# Recognition of a helical face on a Flavobacteriaceae HMA domain-containing protein

An exposed helix poses an awkward problem for a binder. Its backbone is largely occupied with internal hydrogen bonds, while its polar side chains must give up water to accept a partner. Here a nanobody was varied against such a surface on an HMA domain-containing protein from Flavobacteriaceae.

Target sequence, possibly a single domain: MLPPFRSEIRNSPSQQTIKIYLSDESLDANIKSHLEHFTEIESIEITDTIEQNRADENLTIILKDSVDINRMKASIDSSLWWYFERDMADD

Starting nanobody: EVQLQASGGGLVQPGGSLRLSCAASGITFENYFVSWYRQAPGKQREVVATIDSDGITYYQDSVEGRFTISRDMAKNTVYLQMNSLKPEDTAVYFCNARDLSDTGEQYWGQGTQVTVSS

A model of the two together, with the target as the first chain:
Amino acid sequence: MLPPFRSEIRNSPSQQTIKIYLSDESLDANIKSHLEHFTEIESIEITDTIEQNRADENLTIILKDSVDINRMKASIDSSLWWYFERDMADD
Amino acid sequence: EVQLQASGGGLVQPGGSLRLSCAASGITFENYFVSWYRQAPGKQREVVATIDSDGITYYQDSVEGRFTISRDMAKNTVYLQMNSLKPEDTAVYFCNARDLSDTGEQYWGQGTQVTVSS
Repeated sequence: MLPPFRSEIRNSPSQQTIKIYLSDESLDANIKSHLEHFTEIESIEITDTIEQNRADENLTIILKDSVDINRMKASIDSSLWWYFERDMADD
Repeated sequence: EVQLQASGGGLVQPGGSLRLSCAASGITFENYFVSWYRQAPGKQREVVATIDSDGITYYQDSVEGRFTISRDMAKNTVYLQMNSLKPEDTAVYFCNARDLSDTGEQYWGQGTQVTVSS
């Protein structure tokens, strides 16, 4: 059973980024909207994953300068955990 | 040995209030996501409220505005203040502490019964 999401820090010299991988690709826009309240986030981009043999990246979160990326990853993880956990109602 | 002790349940009339407590030993809550879950007879357990390691709170839609989760780090205790209680809130309430690291460790407290009836 796959977890509903996974996150990964992907920094470069010029940019602090977090990649989000979703087990359900249909949720890209919903997850983007859910995360847009974080003021530490510069932008959230939905990644086109149609290309053959590419990593299954769903969203790229670009953080503002001087944000503590480890703290932001923890905050984003908790927010996503809540998003998926609240939907564990019996279907 | 990790233990979570949930308490504060009881019988209350609709519109009443209760405060649940979850005291921990063996871990410190500051590094954990702490949640209250509830389970009514014949239903699956559902998360009600969560407070993360940074103190940010999340609430199930059906309780938002009525319930407040908070923590006291000095007492290593998490509270659920439940106001404007409804019969639909009747359930056994459990506290849970979860580490979202790669290990996925979590701990459960014993349940405390909340009954809301006229």

All structures and effects on binding were computed rather than measured, each verdict reflecting how a structure prediction model rated the interface. Numbering runs sequentially along each chain, without an antibody scheme. The starting nanobody served as the first running best.

## 1. F33Y and Y59R

This variant added a hydroxyl to binder Phe33 in CDR1 and replaced Tyr59 in CDR2 with a cation. Neither had assignable contacts, since the starting nanobody could not be placed reliably. The calculation disfavored the pair. Placement remained uncertain, leaving no structural explanation.

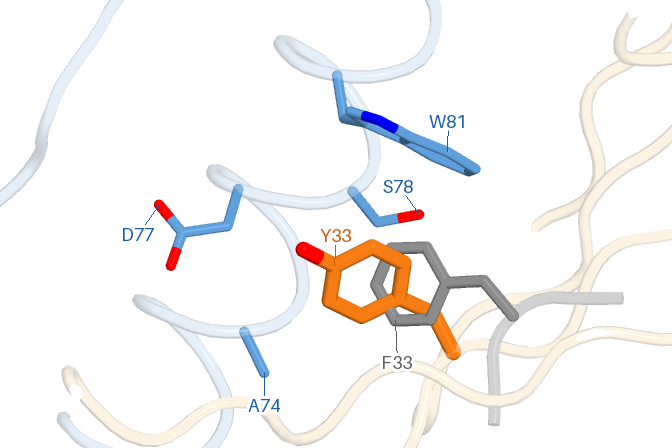
F33Y with target Ala74, Asp77 and Trp81, the old side chain gray, the new orange and target residues blue. In every panel, a dashed line is a polar contact in that particular model; only those that persist from model to model count as bonds in the text.

## 2. T50I, D52W and R98K

Binder Thr50 and Asp52 in CDR2 became more hydrophobic, and Arg98 in CDR3 became lysine; none had established partners. The predicted effect was negative. No dependable binding geometry emerged to show why.

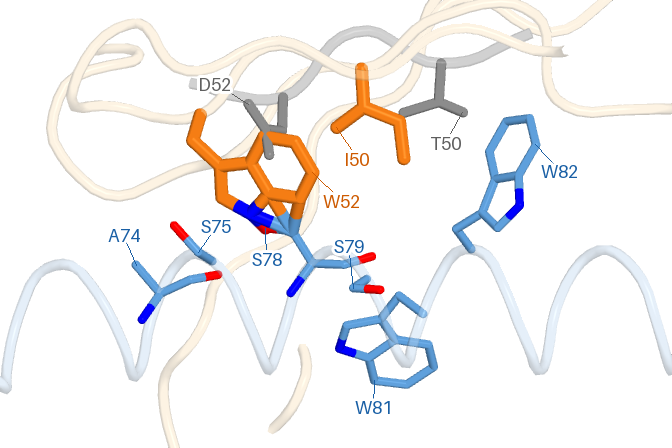
D52W and T50I with target Ser78, Trp81 and Trp82.

## 3. D52N and L100E

With the starting contacts still undefined, a negative charge was removed at binder Asp52 and another introduced at Leu100 in CDR3. This variant was disfavored by the calculation, and its orientation was too uncertain to interpret.

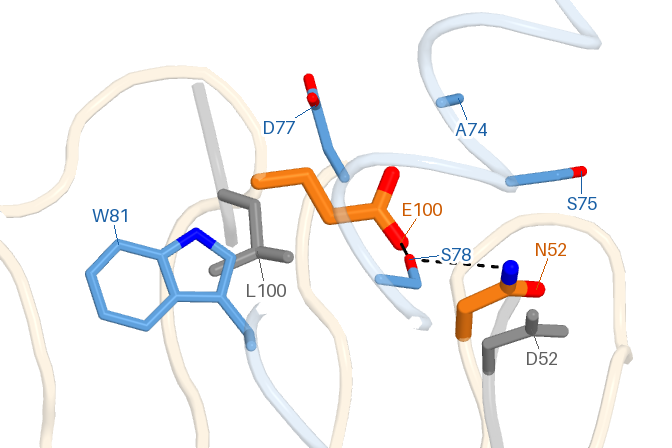
D52N and L100E with target Asp77, Ser78 and Trp81.

## 4. D54Q and T103S

Binder Asp54 in CDR2 became a longer, neutral amide, and Thr103 in CDR3 lost a methyl group. Neither had known partners. The modelled interface improved, making this the running best.

A credible pose appeared, with Gln54 hydrogen-bonded to target Ser75 and the Arg71 backbone, while Ser103 made no consistent contact. Glutamine's reach and donor group may have anchored CDR2, although the substitutions were not separated.

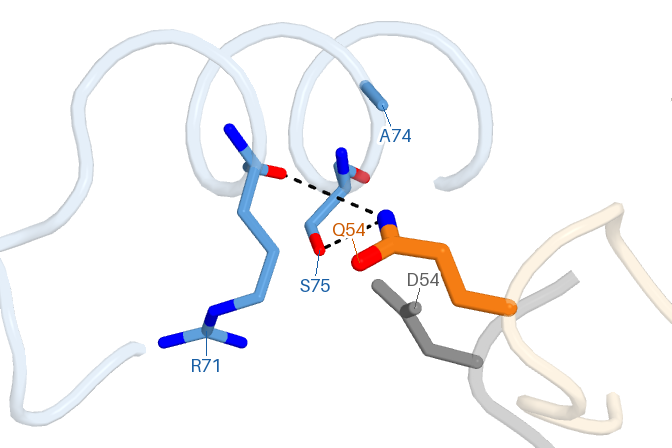
D54Q with target Arg71, Ala74 and Ser75.

## 5. Y59I, L100D and S101Q

Binder Tyr59 had grazed target Trp82; in CDR3, Leu100 had rested against target Asp77 and Trp81, and Ser101 had lacked a steady partner. The calculation strongly favored their replacement, and all three substitutions were carried forward.

Ile59 remained marginal, Asp100 lay against target Ala74, and Gln101 hydrogen-bonded to the target's Asn70 backbone. Binder Phe33 gained packing against Ala74 and Asp77, and binder Ser103 gained a hydrogen bond to Trp81, although binder Thr50 lost contact with that ring. The loops apparently resettled into a better polar fit.

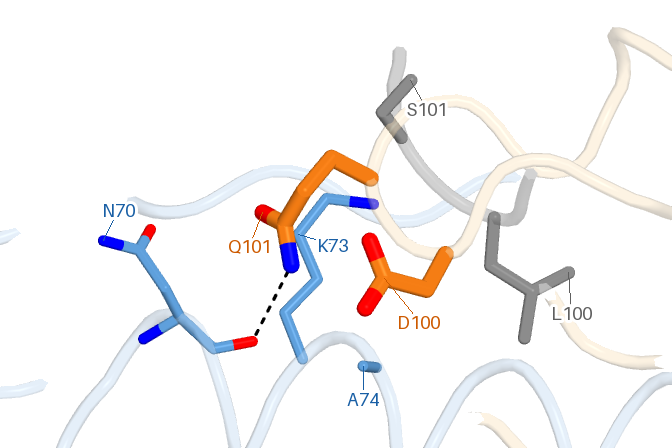
L100D and S101Q with target Asn70, Lys73 and Ala74, the old binder superimposed on the new pose.

## 6. I59E and S103A

Binder Ile59 had only brushed target Trp82, whereas Ser103 had hydrogen-bonded to target Asp77 and Trp81. With glutamate and alanine in their places, the modelled interface deteriorated sharply.

Glu59 stayed peripheral, Ala103 held no steady contact, and binder Gln101 lost its bond to Asn70. Removing the hydroxyl plausibly loosened CDR3, though the new charge may also have contributed.

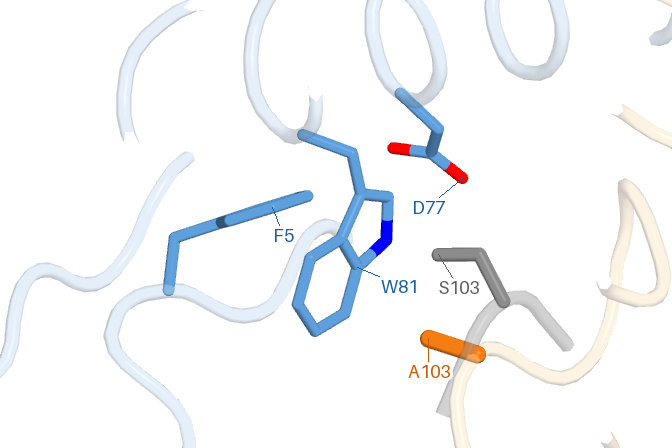
S103A with target Phe5, Asp77 and Trp81.

## 7. F33M, Y58F and I59F

Binder Phe33 had covered target Ala74, Asp77, Ser78 and Trp81. In CDR2, Tyr58 had lain across target Ser78, Ser79 and Trp82, with Ile59 at the margin. The predicted effect was strongly negative, and no reliable pose survived. Flexible methionine may have replaced a flat ring poorly, or the tyrosine hydroxyl may have mattered.

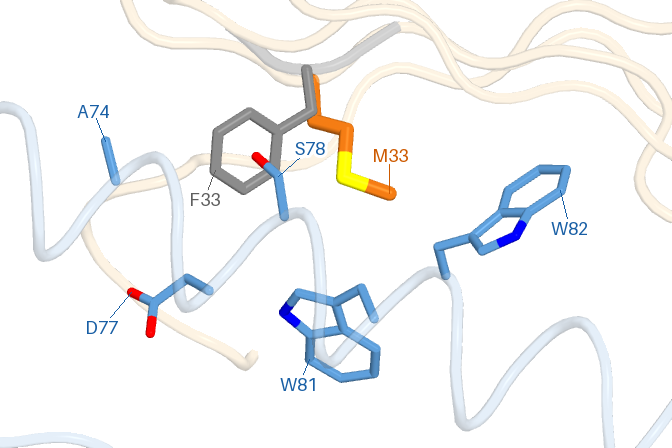
F33M with target Ala74, Asp77, Ser78 and Trp81.

## 8. R98M and Q101R

These substitutions moved a positive charge along CDR3, where Arg98 had leaned on target Trp81 and Gln101 had bonded to the target's Asn70 backbone. The calculation heavily disfavored the variant and could no longer place it. Loss of a cation beside the indole, or of a well-fitted amide, was a possible cause.

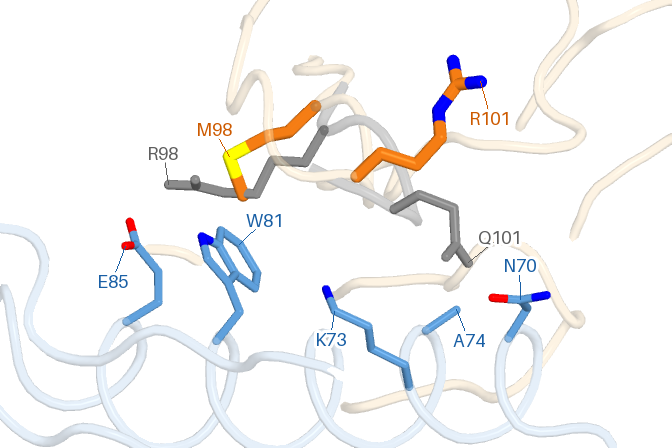
Q101R and R98M with target Asn70, Lys73 and Trp81.

## 9. Y58M, R98W and S103N

Binder Tyr58 had met target Ser78, Ser79 and Trp82, while binder Arg98 and Ser103 had both engaged Trp81. The modelled interface deteriorated greatly, leaving the pose unresolved. Removing a ring from CDR2 while enlarging CDR3 side chains may have spoiled the fit around both target tryptophans.

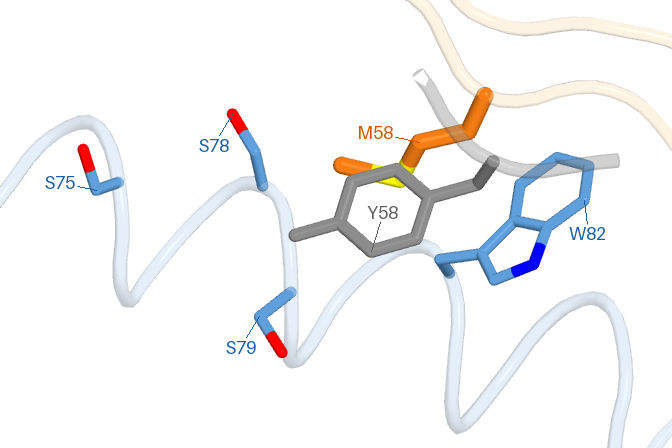
Y58M with target Ser78, Ser79 and Trp82.

## 10. S53N, Y58F and R98T

In the binder, Ser53 of CDR2 had skimmed target Ala74, Tyr58 had covered the patch around target Trp82, and Arg98 had contacted target Trp81. The predicted effect was large and negative. New contacts could not be assigned, but threonine probably lacked arginine's reach, and either CDR2 substitution could have added to the loss.

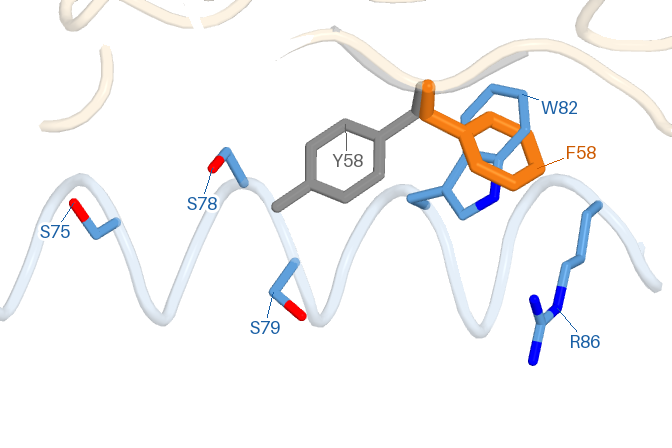
Y58F with target Ser78, Ser79 and Trp82, the variant superimposed on the earlier pose.

## 11. Q54D and S103N

Binder Gln54 had hydrogen-bonded to target Arg71 and Ser75, and binder Ser103 to Asp77 and Trp81. The pair of substitutions was strongly disfavored by the calculation.

Asp54 formed a salt bridge with Arg71 and kept Ser75, but lost the bond to the Arg71 backbone. Asn103 kept the Trp81 bond and merely pressed against Asp77. Binder Asp52 also lost its hydrogen bond to target Ser78, and Tyr58 its packing there. The ion pair apparently could not repay these losses.

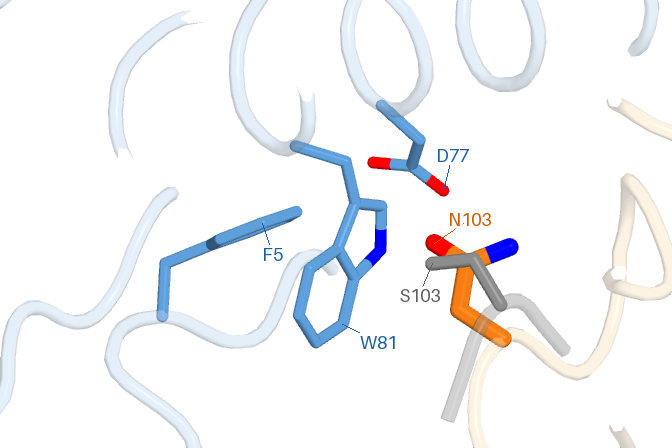
S103N with target Phe5, Asp77 and Trp81.

## 12. D52N and G104S

Binder Asp52 had touched and hydrogen-bonded to target Ser78, while Gly104 in CDR3 had scarcely reached target Trp81. The predicted effect was positive, and the variant became the running best.

Asn52 preserved the Ser78 interactions and Ser104 had no steady partner, so contacts did not explain the gain. A neutral amide may have been cheaper to desolvate, but D52N had also appeared in disfavored variant 3, so any benefit could depend on context.

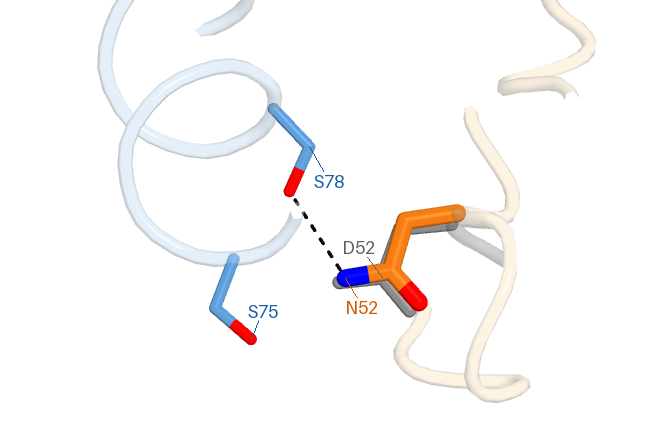
D52N with target Ser75 and Ser78.

## 13. T50P and Y58N

Binder Thr50 and Tyr58 had both pressed against target Trp82, the tyrosine also covering Ser78 and Ser79. The modelled interface deteriorated severely, with no trustworthy pose remaining. Proline may have distorted the strand entering CDR2, and asparagine offered much less surface than a ring.

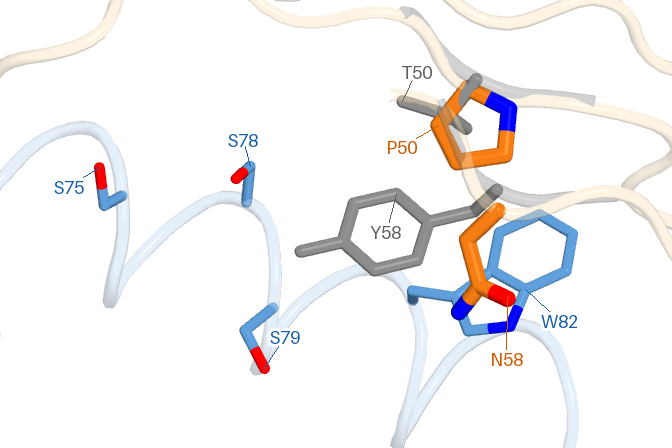
Y58N and T50P with target Ser78, Ser79 and Trp82, the variant superimposed on the earlier pose.

## 14. Q54D, D100P and Q101Y

Binder Gln54 had engaged target Arg71 and Ser75, Asp100 had touched target Ala74, and Gln101 had bonded to target Asn70 and, through its own backbone, Lys73. The calculation strongly disfavored this combination. Its placement was uncertain, perhaps because both side-chain amides disappeared while proline constrained CDR3.

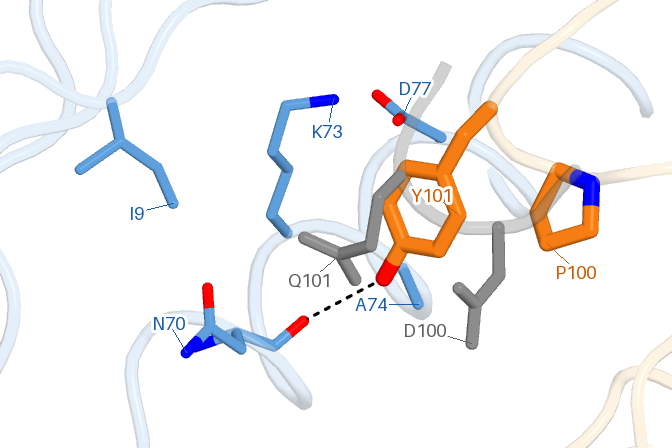
Q101Y and D100P with target Asn70, Lys73 and Ala74.

## 15. Y58W and Q101K

Binder Tyr58 had spanned target Ser78, Ser79 and Trp82, and binder Gln101 had held Asn70 and Lys73. Their replacement had a negative predicted effect.

Trp58 covered the same patch, whereas Lys101 kept only its backbone bond to Lys73. Binder Phe33 shifted from target Ala74 to Trp81. A larger polar aromatic thus seemed to fit, and losing Asn70 was a plausible cost.

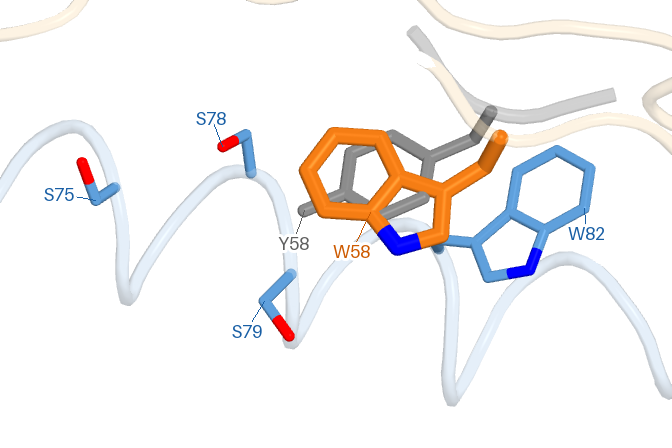
Y58W with target Ser78, Ser79 and Trp82.

## 16. Y58L, R98I and S103Q

Aliphatic residues replaced binder Tyr58 and Arg98, which had adjoined target Trp82 and Trp81 respectively, and glutamine replaced Ser103, the partner of target Asp77 and Trp81. The modelled interface deteriorated markedly and lost its defined geometry. Branched chains may have matched the flat indoles poorly, and glutamine may have been too long.

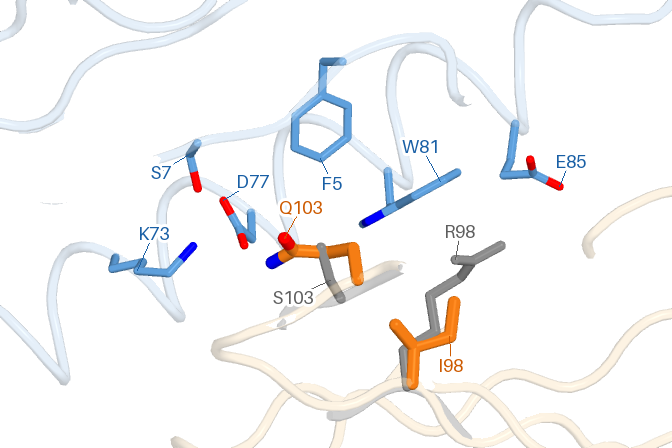
S103Q and R98I with target Asp77, Trp81 and Glu85, the variant superimposed on the earlier pose.

## 17. R98K and S103A

Binder Arg98 had rested on target Trp81, and binder Ser103 had bonded to Asp77 and Trp81. These conservative substitutions were disfavored by the calculation.

Lys98 and Ala103 both touched Trp81, but the serine's hydrogen bonds were gone. With charge preserved, the missing hydroxyl was the likelier cause, though it was not isolated.

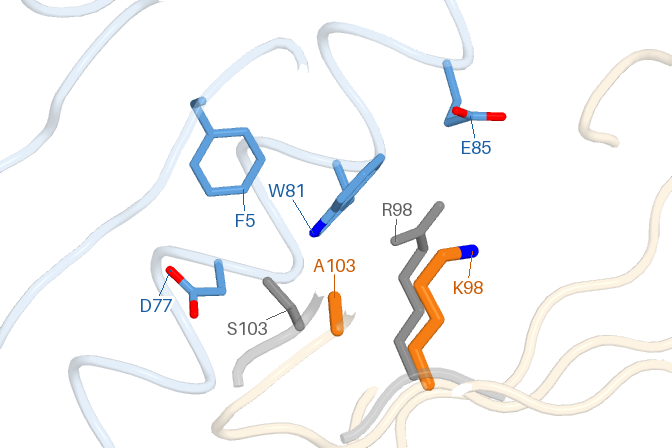
S103A and R98K with target Asp77, Trp81 and Glu85.

## 18. Y58F and S103G

Hydroxyls were lost at binder Tyr58, which had lain over target Ser78, Ser79 and Trp82, and at Ser103, which had bridged target Asp77 and Trp81. The predicted effect was strongly negative, and the pose became indeterminate. Glycine could not supply that bridge and may have loosened the loop; the phenylalanine's share remained unknown.

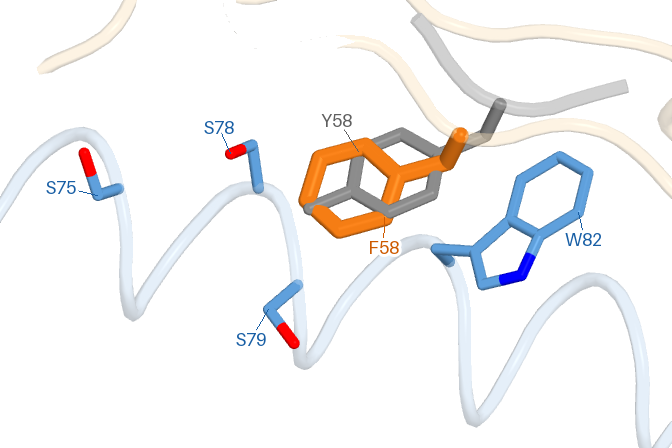
Y58F with target Ser75, Ser78, Ser79 and Trp82.

## 19. Q54D, I59Y and Q101S

Three binder positions reverted to their starting residues. Gln54 had bonded to target Ser75 and the Arg71 backbone, Ile59 had grazed target Trp82, and Gln101 had engaged target Asn70 and Lys73. The modelled interface deteriorated.

Asp54 paired with Arg71 and kept Ser75, Tyr59 stayed marginal, and Ser101 retained only Lys73. Binder Asn52 and Tyr58 lost packing against target Ser78, Phe33 traded target Ala74 for Trp81, and framework Glu46 reached target Ala89. Losing the glutamines' bonds to the target backbone probably outweighed the new contacts.

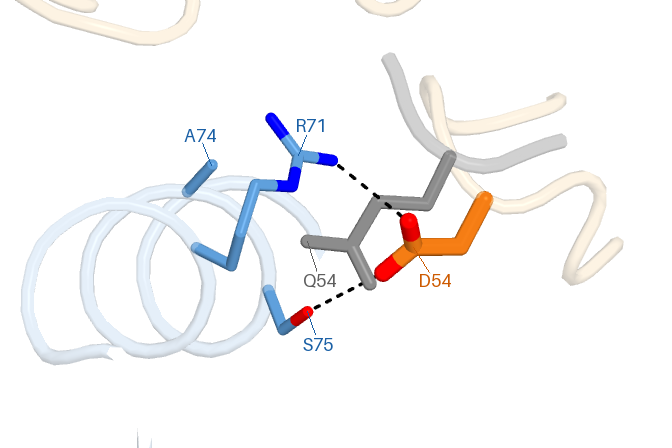
Q54D with target Arg71, Ala74 and Ser75.

## What this target asks of a binder

Variant 12 was the overall best, carrying D52N, D54Q, Y59I, L100D, S101Q, T103S and G104S. The calculation strongly favored it over the start, although confidence in its modelled interface was moderate.

Final sequence: EVQLQASGGGLVQPGGSLRLSCAASGITFENYFVSWYRQAPGKQREVVATINSQGITYIQDSVEGRFTISRDMAKNTVYLQMNSLKPEDTAVYFCNARDDQDSSEQYWGQGTQVTVSS

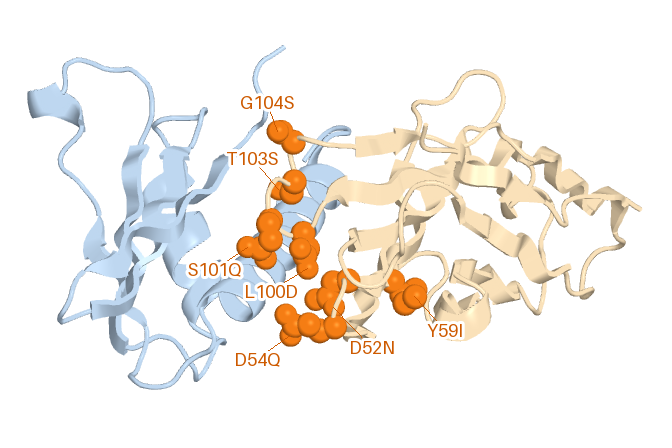
The final complex, with the target pale blue, the binder pale orange and side chains differing from the start as orange spheres.

Because substitutions always came in groups, preferences at single positions remain inferences. Along target Asn70 to Ser78, the predictions favored neutral amides: binder Gln54 and Gln101 reaching the backbone, and Asn52 meeting Ser78. Binder Phe33 and Asp100 covered target Ala74.

At target Trp81, they favored the binder's long, cationic Arg98 and small Ser103, whose hydroxyl could also reach Asp77. At target Trp82, they favored the polar aromatic Tyr58, supported by binder Thr50 and Val47, while framework Tyr37 bonded to target Glu85.

The predictions argued against aspartate at binder position 54 despite its salt bridge, against replacing Arg98, Gln101 or Ser103, and against stripping Tyr58 of its ring or hydroxyl. Prolines at positions 50 and 100 also appeared only in strongly disfavored variants.